Scientist: This site on an HTH gntR-type domain-containing protein from Streptosporangiaceae mixes leucine and tyrosine side chains with acidic and basic ones. How does a small helical binder cover the greasy parts while accommodating the charges beside them?

The target sequence is: MLDHGSSTPVYQQLAAILRAQILSGELAPGQAIPSEPAMVRQYGIARTTARRAIRELKAEGLVYTIPGEGTFAGASPEAAPRETAGLPPYRQIAADLADRIRAGTWRPERVMPSEQHLMQEYGVAKETVRRAIALLREQGWVYTVARRGTYVSPVNQWPDG

The starting 71-residue minibinder is: SPSPLERVRERRQRELLETLRAAKARGASPKERQRLIDRFAPEHGGLGLVARIANANPELRELVREAYKAQ

The two are predicted to dock like this:
Amino acid sequence: MLDHGSSTPVYQQLAAILRAQILSGELAPGQAIPSEPAMVRQYGIARTTARRAIRELKAEGLVYTIPGEGTFAGASPEAAPRETAGLPPYRQIAADLADRIRAGTWRPERVMPSEQHLMQEYGVAKETVRRAIALLREQGWVYTVARRGTYVSPVNQWPDG
Amino acid sequence: SPSPLERVRERRQRELLETLRAAKARGASPKERQRLIDRFAPEHGGLGLVARIANANPELRELVREAYKAQ
């Protein structure tokens, strides 16, 4: 139930309802989420409110949109697993980091974890992390600022952005 | 022997499972369990990753679903 008098924005309340339905399994992976017009009718909200709630869930990696078909629970089929078995470790790590960037783990133009943190997280040598970051930079996912670190690129520079 | 990425994925799954098991054992409310999942998610990749990790392990899937079930 949405509470228009609450201090919590309505779009956050709607996102929380849908998030709970997805994480509880009430909405199964691949199941359609109500369209923006349907949510407007169902919840008595502005279309921009519905759009903002969906954008939040999409940024969390909980829904995906297929143009002309709708919005669905779960991970996007097109963002679903790239075959990485058999690739060198730095390419596997780069692919994992790119997936996390696409999923919104770190916002555009914000700093990523340090090289030392990434070495510890993935259990690899510094050279392997540096090669992974170099690949991400070449692909357009990140840029490096001397003495500051590595930052997520603006979305328009992403390989499919 | 597992690759570095496979080791990371296994560690993430184990950490979340142990966290939610302990929360259930101490009688944590669904809200507290949700906060634990939220804390895990930003550190390791977001709620979409949590959902994928949970779906790979039946016990973990049930623990996550319990945290988010209505009422």

Colleague: Everything I say about structures and binding comes from computation, not measurement. At the start, the binder's first helix lies along target Gln92, Asp96, Glu121 and Tyr122. Its third and fourth helices meet another patch, around target Arg19, Leu23, Ser24 and Leu62. Each mutant is compared with the template, the best design so far, and every edit is in the binder.

Scientist: What happens with His44Tyr and Leu49Met?

Colleague: Computed binding goes up, and this mutant becomes the template. His44, in the second helix, only grazes target Arg100, and Tyr44 has no lasting target contact. In the third helix, Met49 brushes target Asp99, whereas Leu49 has no steady partner. Such faint contacts don't explain the gain, and neither edit can be credited alone.

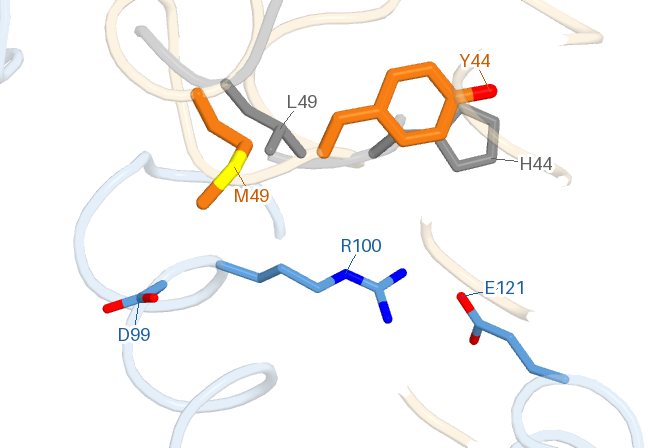
His44Tyr and Leu49Met near target Asp99, Arg100 and Glu121, with old side chains in gray, new ones in orange and target residues in blue. Dashes in these pictures mark polar contacts in a single prediction; the description keeps to bonds found in a majority of the models.

Scientist: And Val8Pro with Arg11Lys, in the first helix?

Colleague: That is a predicted loss, with no reliable placement of the binder. In the template, Val8 rests against target Tyr122 and Arg11 hydrogen-bonds to the backbone of target Glu121. Proline may distort the helix, while lysine keeps the charge but has less reach and fewer hydrogen-bond donors.

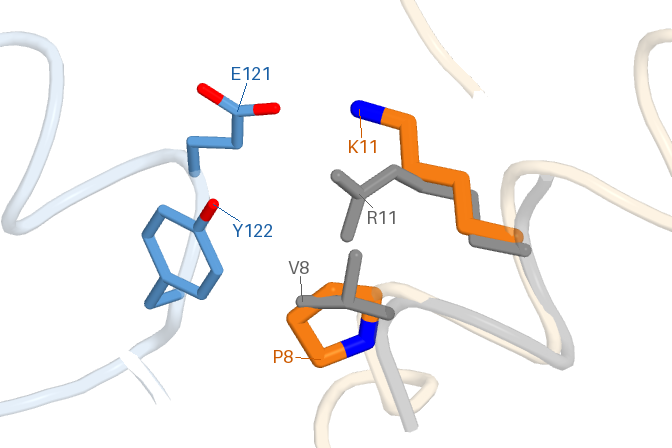
Val8Pro and Arg11Lys, laid onto the template's pose, with target Glu121 and Tyr122.

Scientist: How about Val64Tyr and Arg65Tyr, in the fourth helix?

Colleague: Computed binding goes down sharply, and the binder's position becomes uncertain. Val64 has only a glancing contact with target Leu23, and Arg65 lies against target Ser24 and Gly25. Neighboring aromatic rings may fit poorly where the helix runs so close to the target.

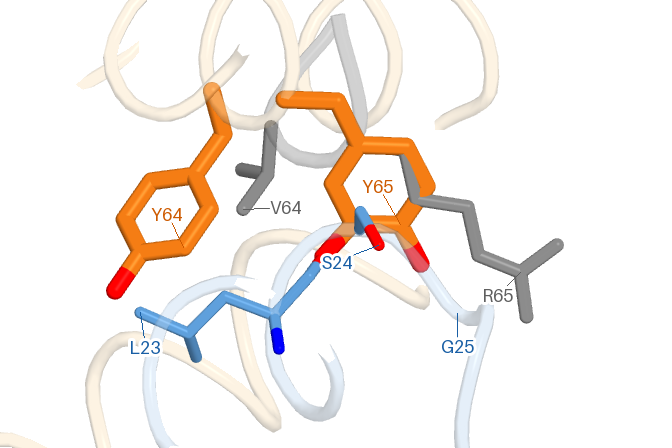
Val64Tyr and Arg65Tyr beside target Leu23, Ser24 and Gly25.

Scientist: What do Arg12Ser and Leu47Ile do?

Colleague: The pair is computed to be unfavorable, and the binder sits differently. Arg12, in the first helix, forms salt bridges with target Asp96 and Glu121, despite the like charge of target Arg100 nearby. Short, neutral Ser12 holds no steady contact. In the third helix, Ile47 keeps Leu47's contacts with target Leu23 and Leu62 but trades Arg19 for Glu60. The missing salt bridges are a plausible cause, though both positions change.

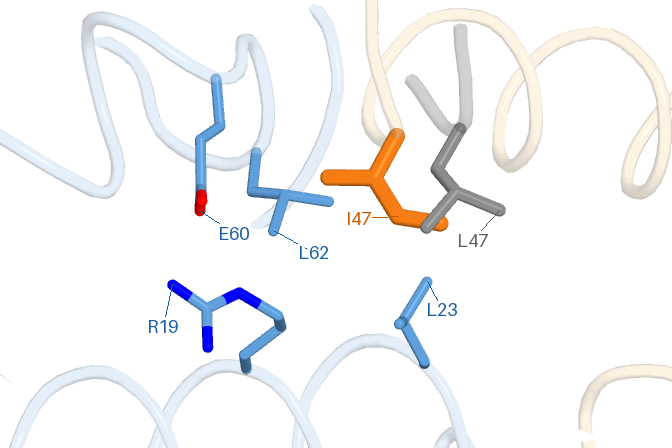
Leu47Ile among target Arg19, Leu23, Glu60 and Leu62.

Scientist: Suppose Ala51Phe is paired with Arg65Tyr?

Colleague: The predicted loss is large, and no dependable arrangement emerges. Ala51, in the third helix, just reaches target Leu23, so a rigid phenyl ring could crowd that spot. But Arg65Tyr again replaces the flexible side chain lying on target Ser24 and Gly25, and it could account for the loss by itself.

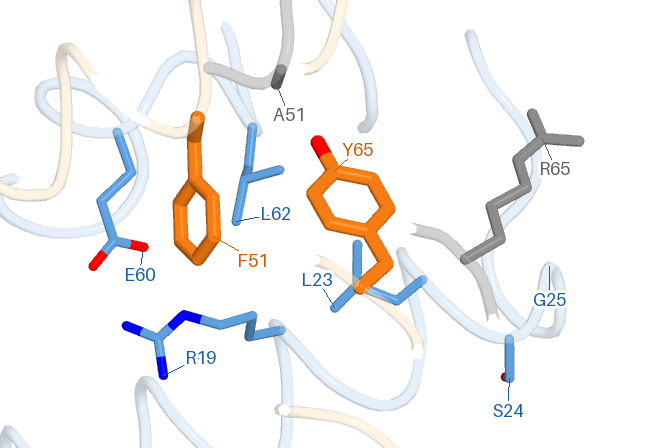
Ala51Phe and Arg65Tyr with target Arg19, Leu23, Ser24, Gly25, Glu60 and Leu62.

Scientist: What about Leu5Lys and Glu43Arg?

Colleague: They are computed to be strongly unfavorable, leaving the binding geometry unresolved. Leu5, in the first helix, nestles against target Gln92 and Asp96. Glu43, in the second, has a backbone hydrogen bond with target Arg100. Lysine puts a charge into a packing position, and arginine may be repelled by Arg100. Either could hurt.

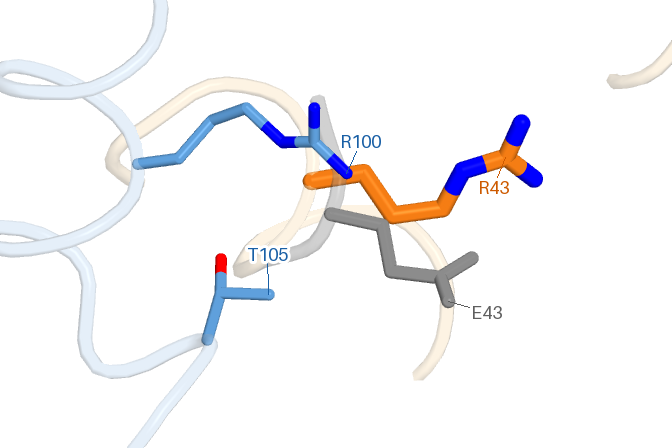
Glu43Arg, laid onto the template's pose, beside target Arg100 and Thr105.

Scientist: How does the mutant with Glu43Phe and Tyr68His fare?

Colleague: Computed binding falls steeply, with no trustworthy model of the complex. Tyr68, in the fourth helix, spreads over target Ala20, Leu23 and Ser24, and the smaller, more polar histidine probably covers them less well. Phenylalanine also removes the negative charge beside target Arg100.

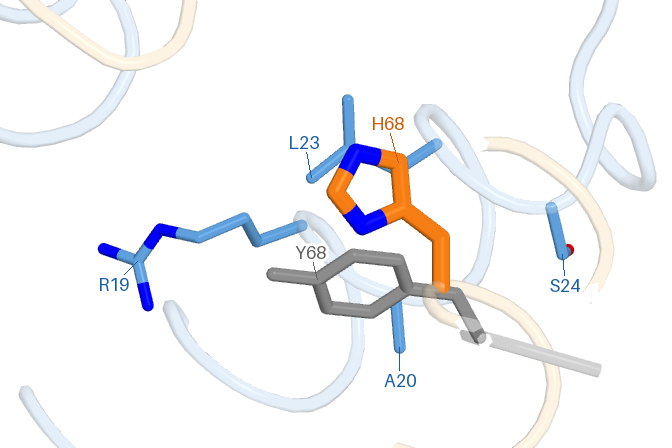
Tyr68His, laid onto the template's pose, near target Arg19, Ala20, Leu23 and Ser24.

Scientist: And Arg12Glu together with Gly46Ala?

Colleague: That gives a large predicted loss, and the binder cannot be placed with confidence. Glu12 would face target Asp96 and Glu121 with their own charge, likely turning Arg12's attraction into repulsion. Gly46, in the loop between the second and third helices, skims target Ala103, and even a methyl group might disturb that turn.

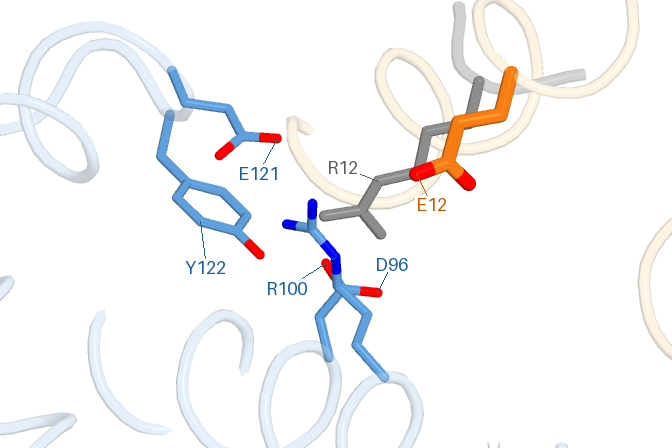
Arg12Glu with target Asp96, Arg100, Glu121 and Tyr122.

Scientist: What does Glu43Pro do alone?

Colleague: Computed binding goes down, and the docking is uncertain. The template's hydrogen bond to target Arg100 is a backbone one, so it depends on the local shape of the chain. Proline restricts that shape, lacks an amide hydrogen and removes the charge. Any of these might matter.

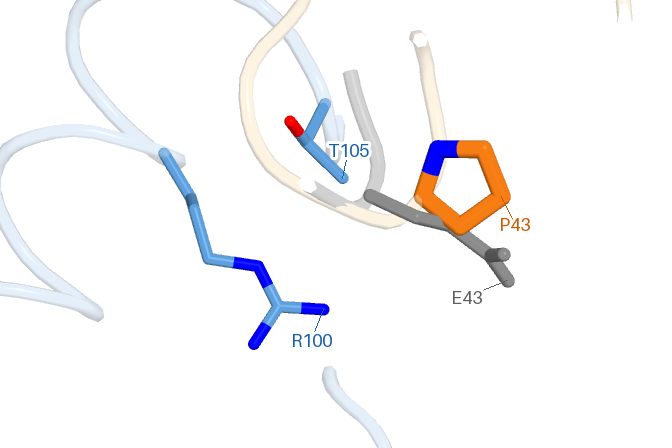
Glu43Pro next to target Arg100 and Thr105.

Scientist: What comes of Arg11Met with Tyr68Gln?

Colleague: This mutant is computed to be very unfavorable and has no well-defined position on the target. Methionine's side chain cannot donate Arg11's hydrogen bond to the backbone of target Glu121. Glutamine lacks the flat ring that Tyr68 lays across target Ala20, Leu23 and Ser24. Both patches are altered, so the blame can't be divided.

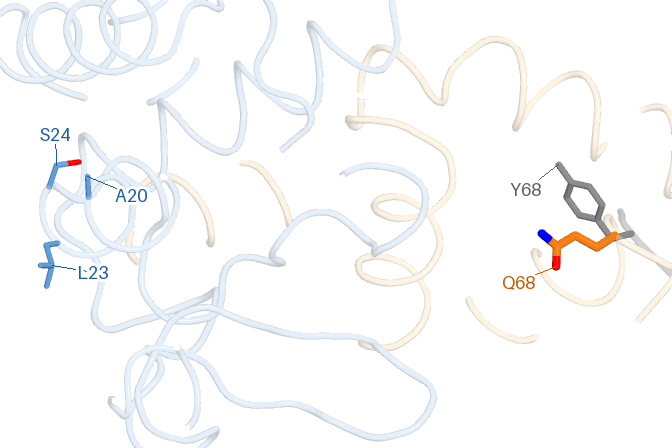
Tyr68Gln by target Ala20, Leu23 and Ser24.

Scientist: Take Glu43Asp and Leu47Arg. What happens?

Colleague: Computed binding drops a long way, and the modelled arrangement is unreliable. Leu47 sits against target Arg19, Leu23 and Leu62, so arginine would bring a positive charge up to two leucines and another arginine. That looks the harsher edit, although aspartate is shorter than glutamate and less suited to a helix, which could affect the backbone bond to target Arg100.

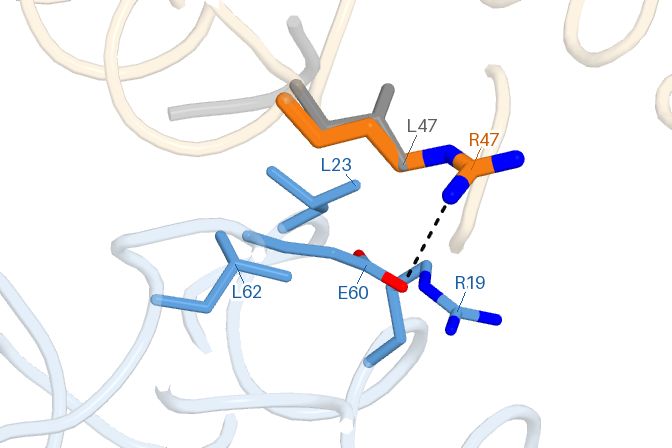
Leu47Arg amid target Arg19, Leu23, Glu60 and Leu62.

Scientist: How do Gly45Leu and Arg65His compare with the template?

Colleague: They bring a heavy predicted loss, without a clear placement. Gly45, in the loop, passes lightly by target Asp99, Arg100 and Ala103, where leucine may not fit. Histidine may not reproduce Arg65's long contact with target Ser24 and Gly25. Rings at position 65 keep appearing in predicted losses, but always alongside another edit.

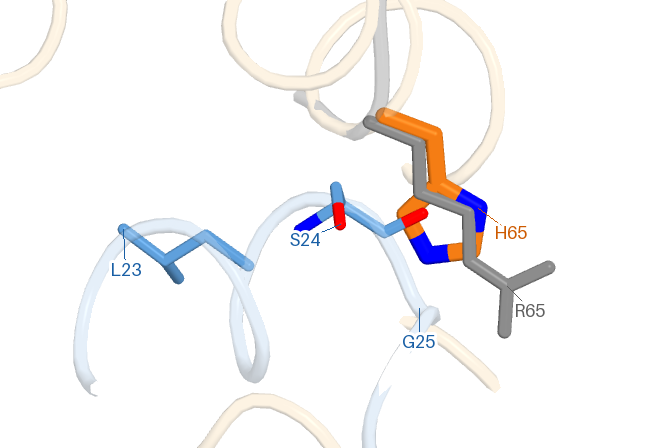
Arg65His near target Leu23, Ser24 and Gly25.

Scientist: And Gly46Leu by itself?

Colleague: It is computed to be highly unfavorable, with the binder's location left in doubt. Gly46 hardly meets target Ala103, yet this edit alone is enough. The loop probably needs either the clearance or the unusual backbone angles that glycine allows, which would also fit the mutant containing Gly46Ala.

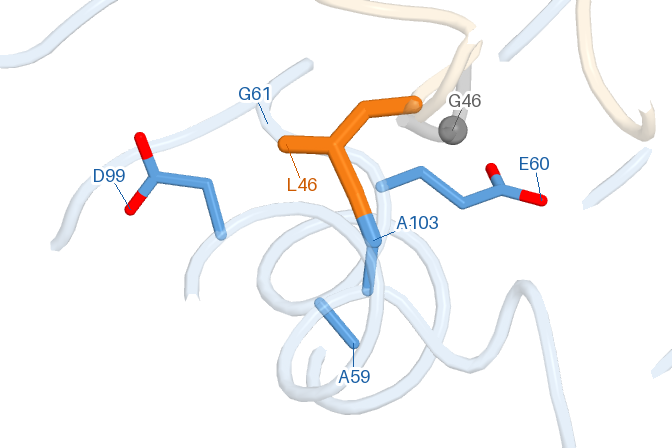
Gly46Leu with target Ala59, Glu60, Gly61, Asp99 and Ala103.

Scientist: What is the effect of Leu5Ile?

Colleague: It gives a large predicted gain and is carried into the template. Ile5 keeps the contacts with target Gln92 and Asp96 and also reaches Tyr122. Elsewhere, binder Glu43 settles against target Thr105, while binder Ser3 loses its hydrogen bond to target Gln92. Isoleucine is the same size as leucine but branches nearer the backbone, so a better match in shape is the likely reason.

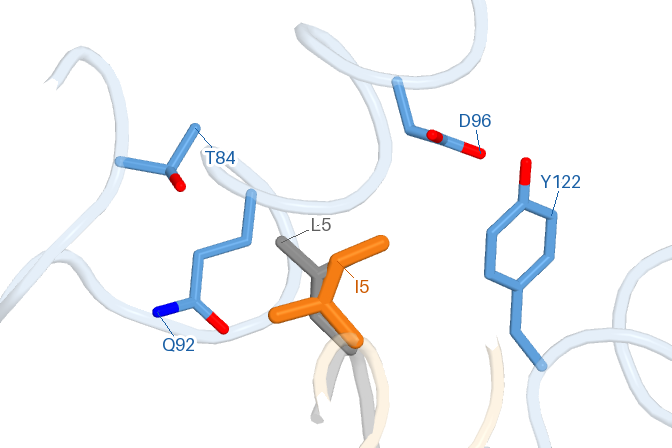
Leu5Ile among target Thr84, Gln92, Asp96 and Tyr122.

Scientist: What about Leu47Tyr with Ala51Leu?

Colleague: Computed binding goes up, and both edits join the template. In the Ile5 design, Leu47 rests only on target Arg19, whereas Tyr47 spans Arg19, Leu23, Glu60 and Leu62. Leu51 makes full contact with target Leu23, which alanine only brushes. Binder Arg61 also gains a hydrogen bond to that leucine's backbone, though binder Glu43 gives up a salt bridge with target Arg100 and its contact with Thr105. Fuller coverage around Leu23 seems to outweigh that cost, with the credit going to the pair.

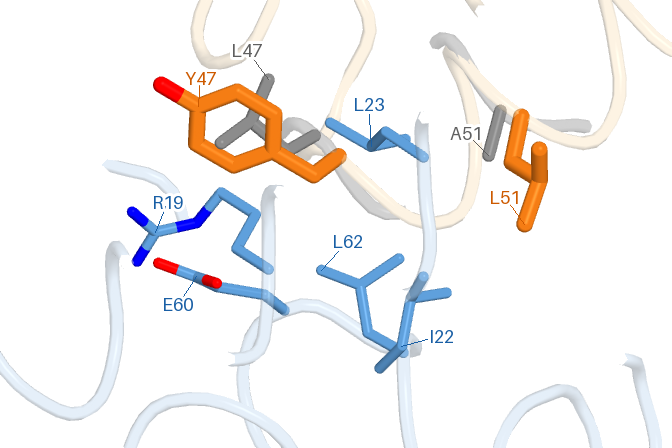
Leu47Tyr and Ala51Leu against target Arg19, Ile22, Leu23, Glu60 and Leu62.

Scientist: And Glu43Gln with Tyr47Ala?

Colleague: The result is a predicted loss. Gln43 retains the backbone hydrogen bond to target Arg100 and adds one to Thr105. Ala47 still touches target Leu62 and makes a backbone hydrogen bond with Glu60, but no longer reaches Arg19 or Leu23. Losing the ring's coverage is the more apparent cause, although the lost charge at position 43 may contribute.

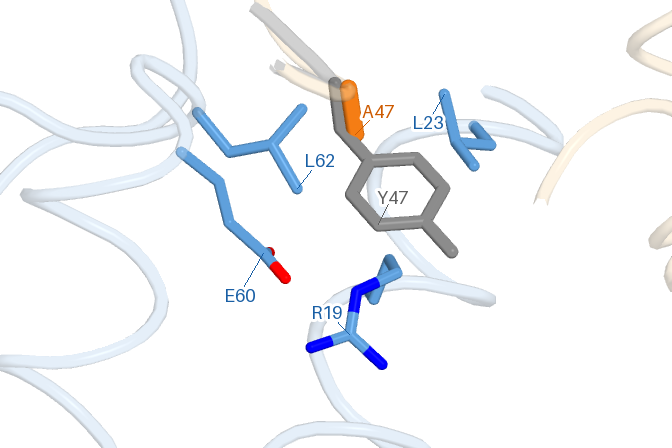
Tyr47Ala with target Arg19, Leu23, Glu60 and Leu62.

Scientist: What do Thr19Ile and Arg33Ala do, in the binder's first and second helices?

Colleague: Computed binding goes down markedly. Neither position has a steady target contact before or after. Elsewhere, binder Pro42 leaves target Ala103 and binder Glu43 loses its backbone bond to target Arg100, while binder Leu51 gains contact with target Leu62. The edits may shift the binder's own helices, but the contacts don't show how.

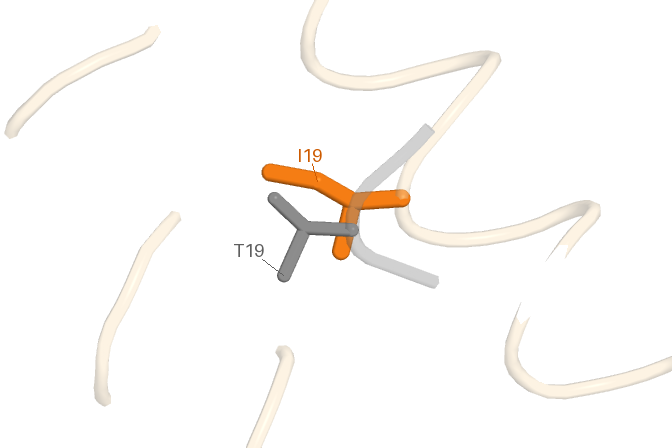
Thr19Ile, with no target residue close enough to be drawn.

Scientist: How does Arg12Gln with Tyr47Trp turn out?

Colleague: The combination is computed to be strongly unfavorable. Trp47 touches the same target residues as tyrosine, but Gln12 loses the salt bridges to target Asp96 and Glu121. The first helix appears to shift: binder Val8 leaves target Tyr122, Arg11 loses its bond to target Glu121, and Pro4 moves from target Val124 to Tyr122. Binder Arg9 picks up target Asp96, near the like charge of Arg100, without rescuing the mutant. That points toward position 12, though tryptophan isn't cleared.

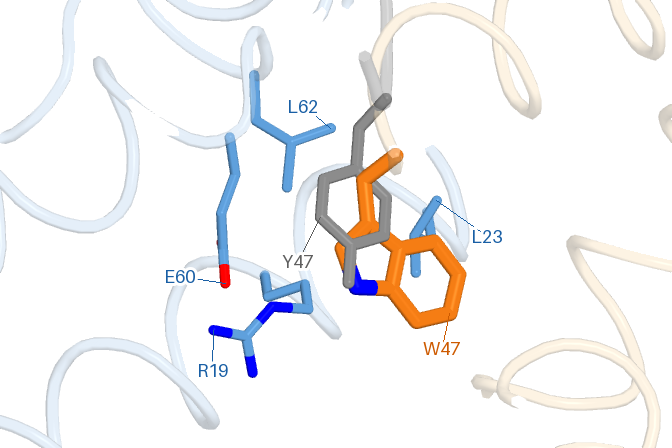
Tyr47Trp beside target Arg19, Leu23, Glu60 and Leu62.

Scientist: Which design is best overall, then?

Colleague: The one carrying Leu5Ile, His44Tyr, Leu47Tyr, Leu49Met and Ala51Leu. It shows a large predicted gain over the start, and its interface is modelled with confidence.

Its sequence is: SPSPIERVRERRQRELLETLRAAKARGASPKERQRLIDRFAPEYGGYGMVLRIANANPELRELVREAYKAQ

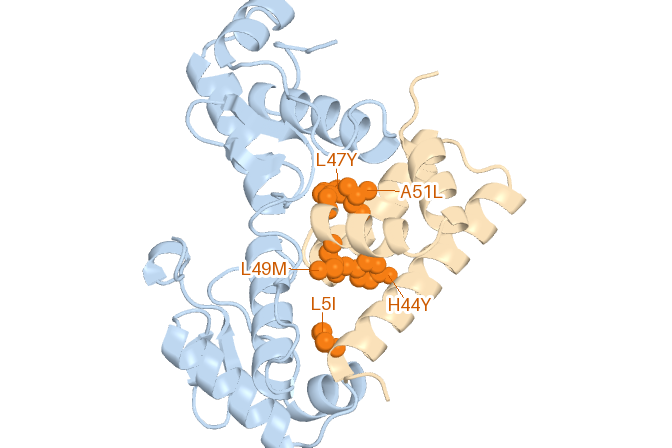
The whole final complex, with the target in pale blue, the binder in pale orange and side chains that differ from the start as orange spheres.

Scientist: So what does this target want from a binder?

Colleague: The predictions favor close-fitting coverage of both patches. On the binder's first helix, that means compact nonpolar side chains: Pro4 against target Pro89 and Val124, and Ile5 and Val8 against target Tyr122. Beside them, Arg11 supplies a hydrogen bond to the backbone of target Glu121, and Arg12 a positive charge for Asp96 and Glu121.

Around target Leu23, they favor a broad ring at binder position 47 together with leucine at 51, supported by Val64 and Tyr68. Binder Arg61 bonds to the backbone of target Leu23, and Arg65 lies on target Ser24. Between the patches, backbone hydrogen bonds link binder Pro42, Glu43 and Gly48 to target Thr105, Arg100 and Glu60, respectively.

The clearest things to avoid are bulk at binder position 46 and proline at 43. Paired edits also argue, less firmly, against removing Arg11 or Arg12, putting positive charge at 5 or 47, placing rings at 65, or shrinking Tyr47 or Tyr68. Even edits away from the interface can bring a large predicted loss.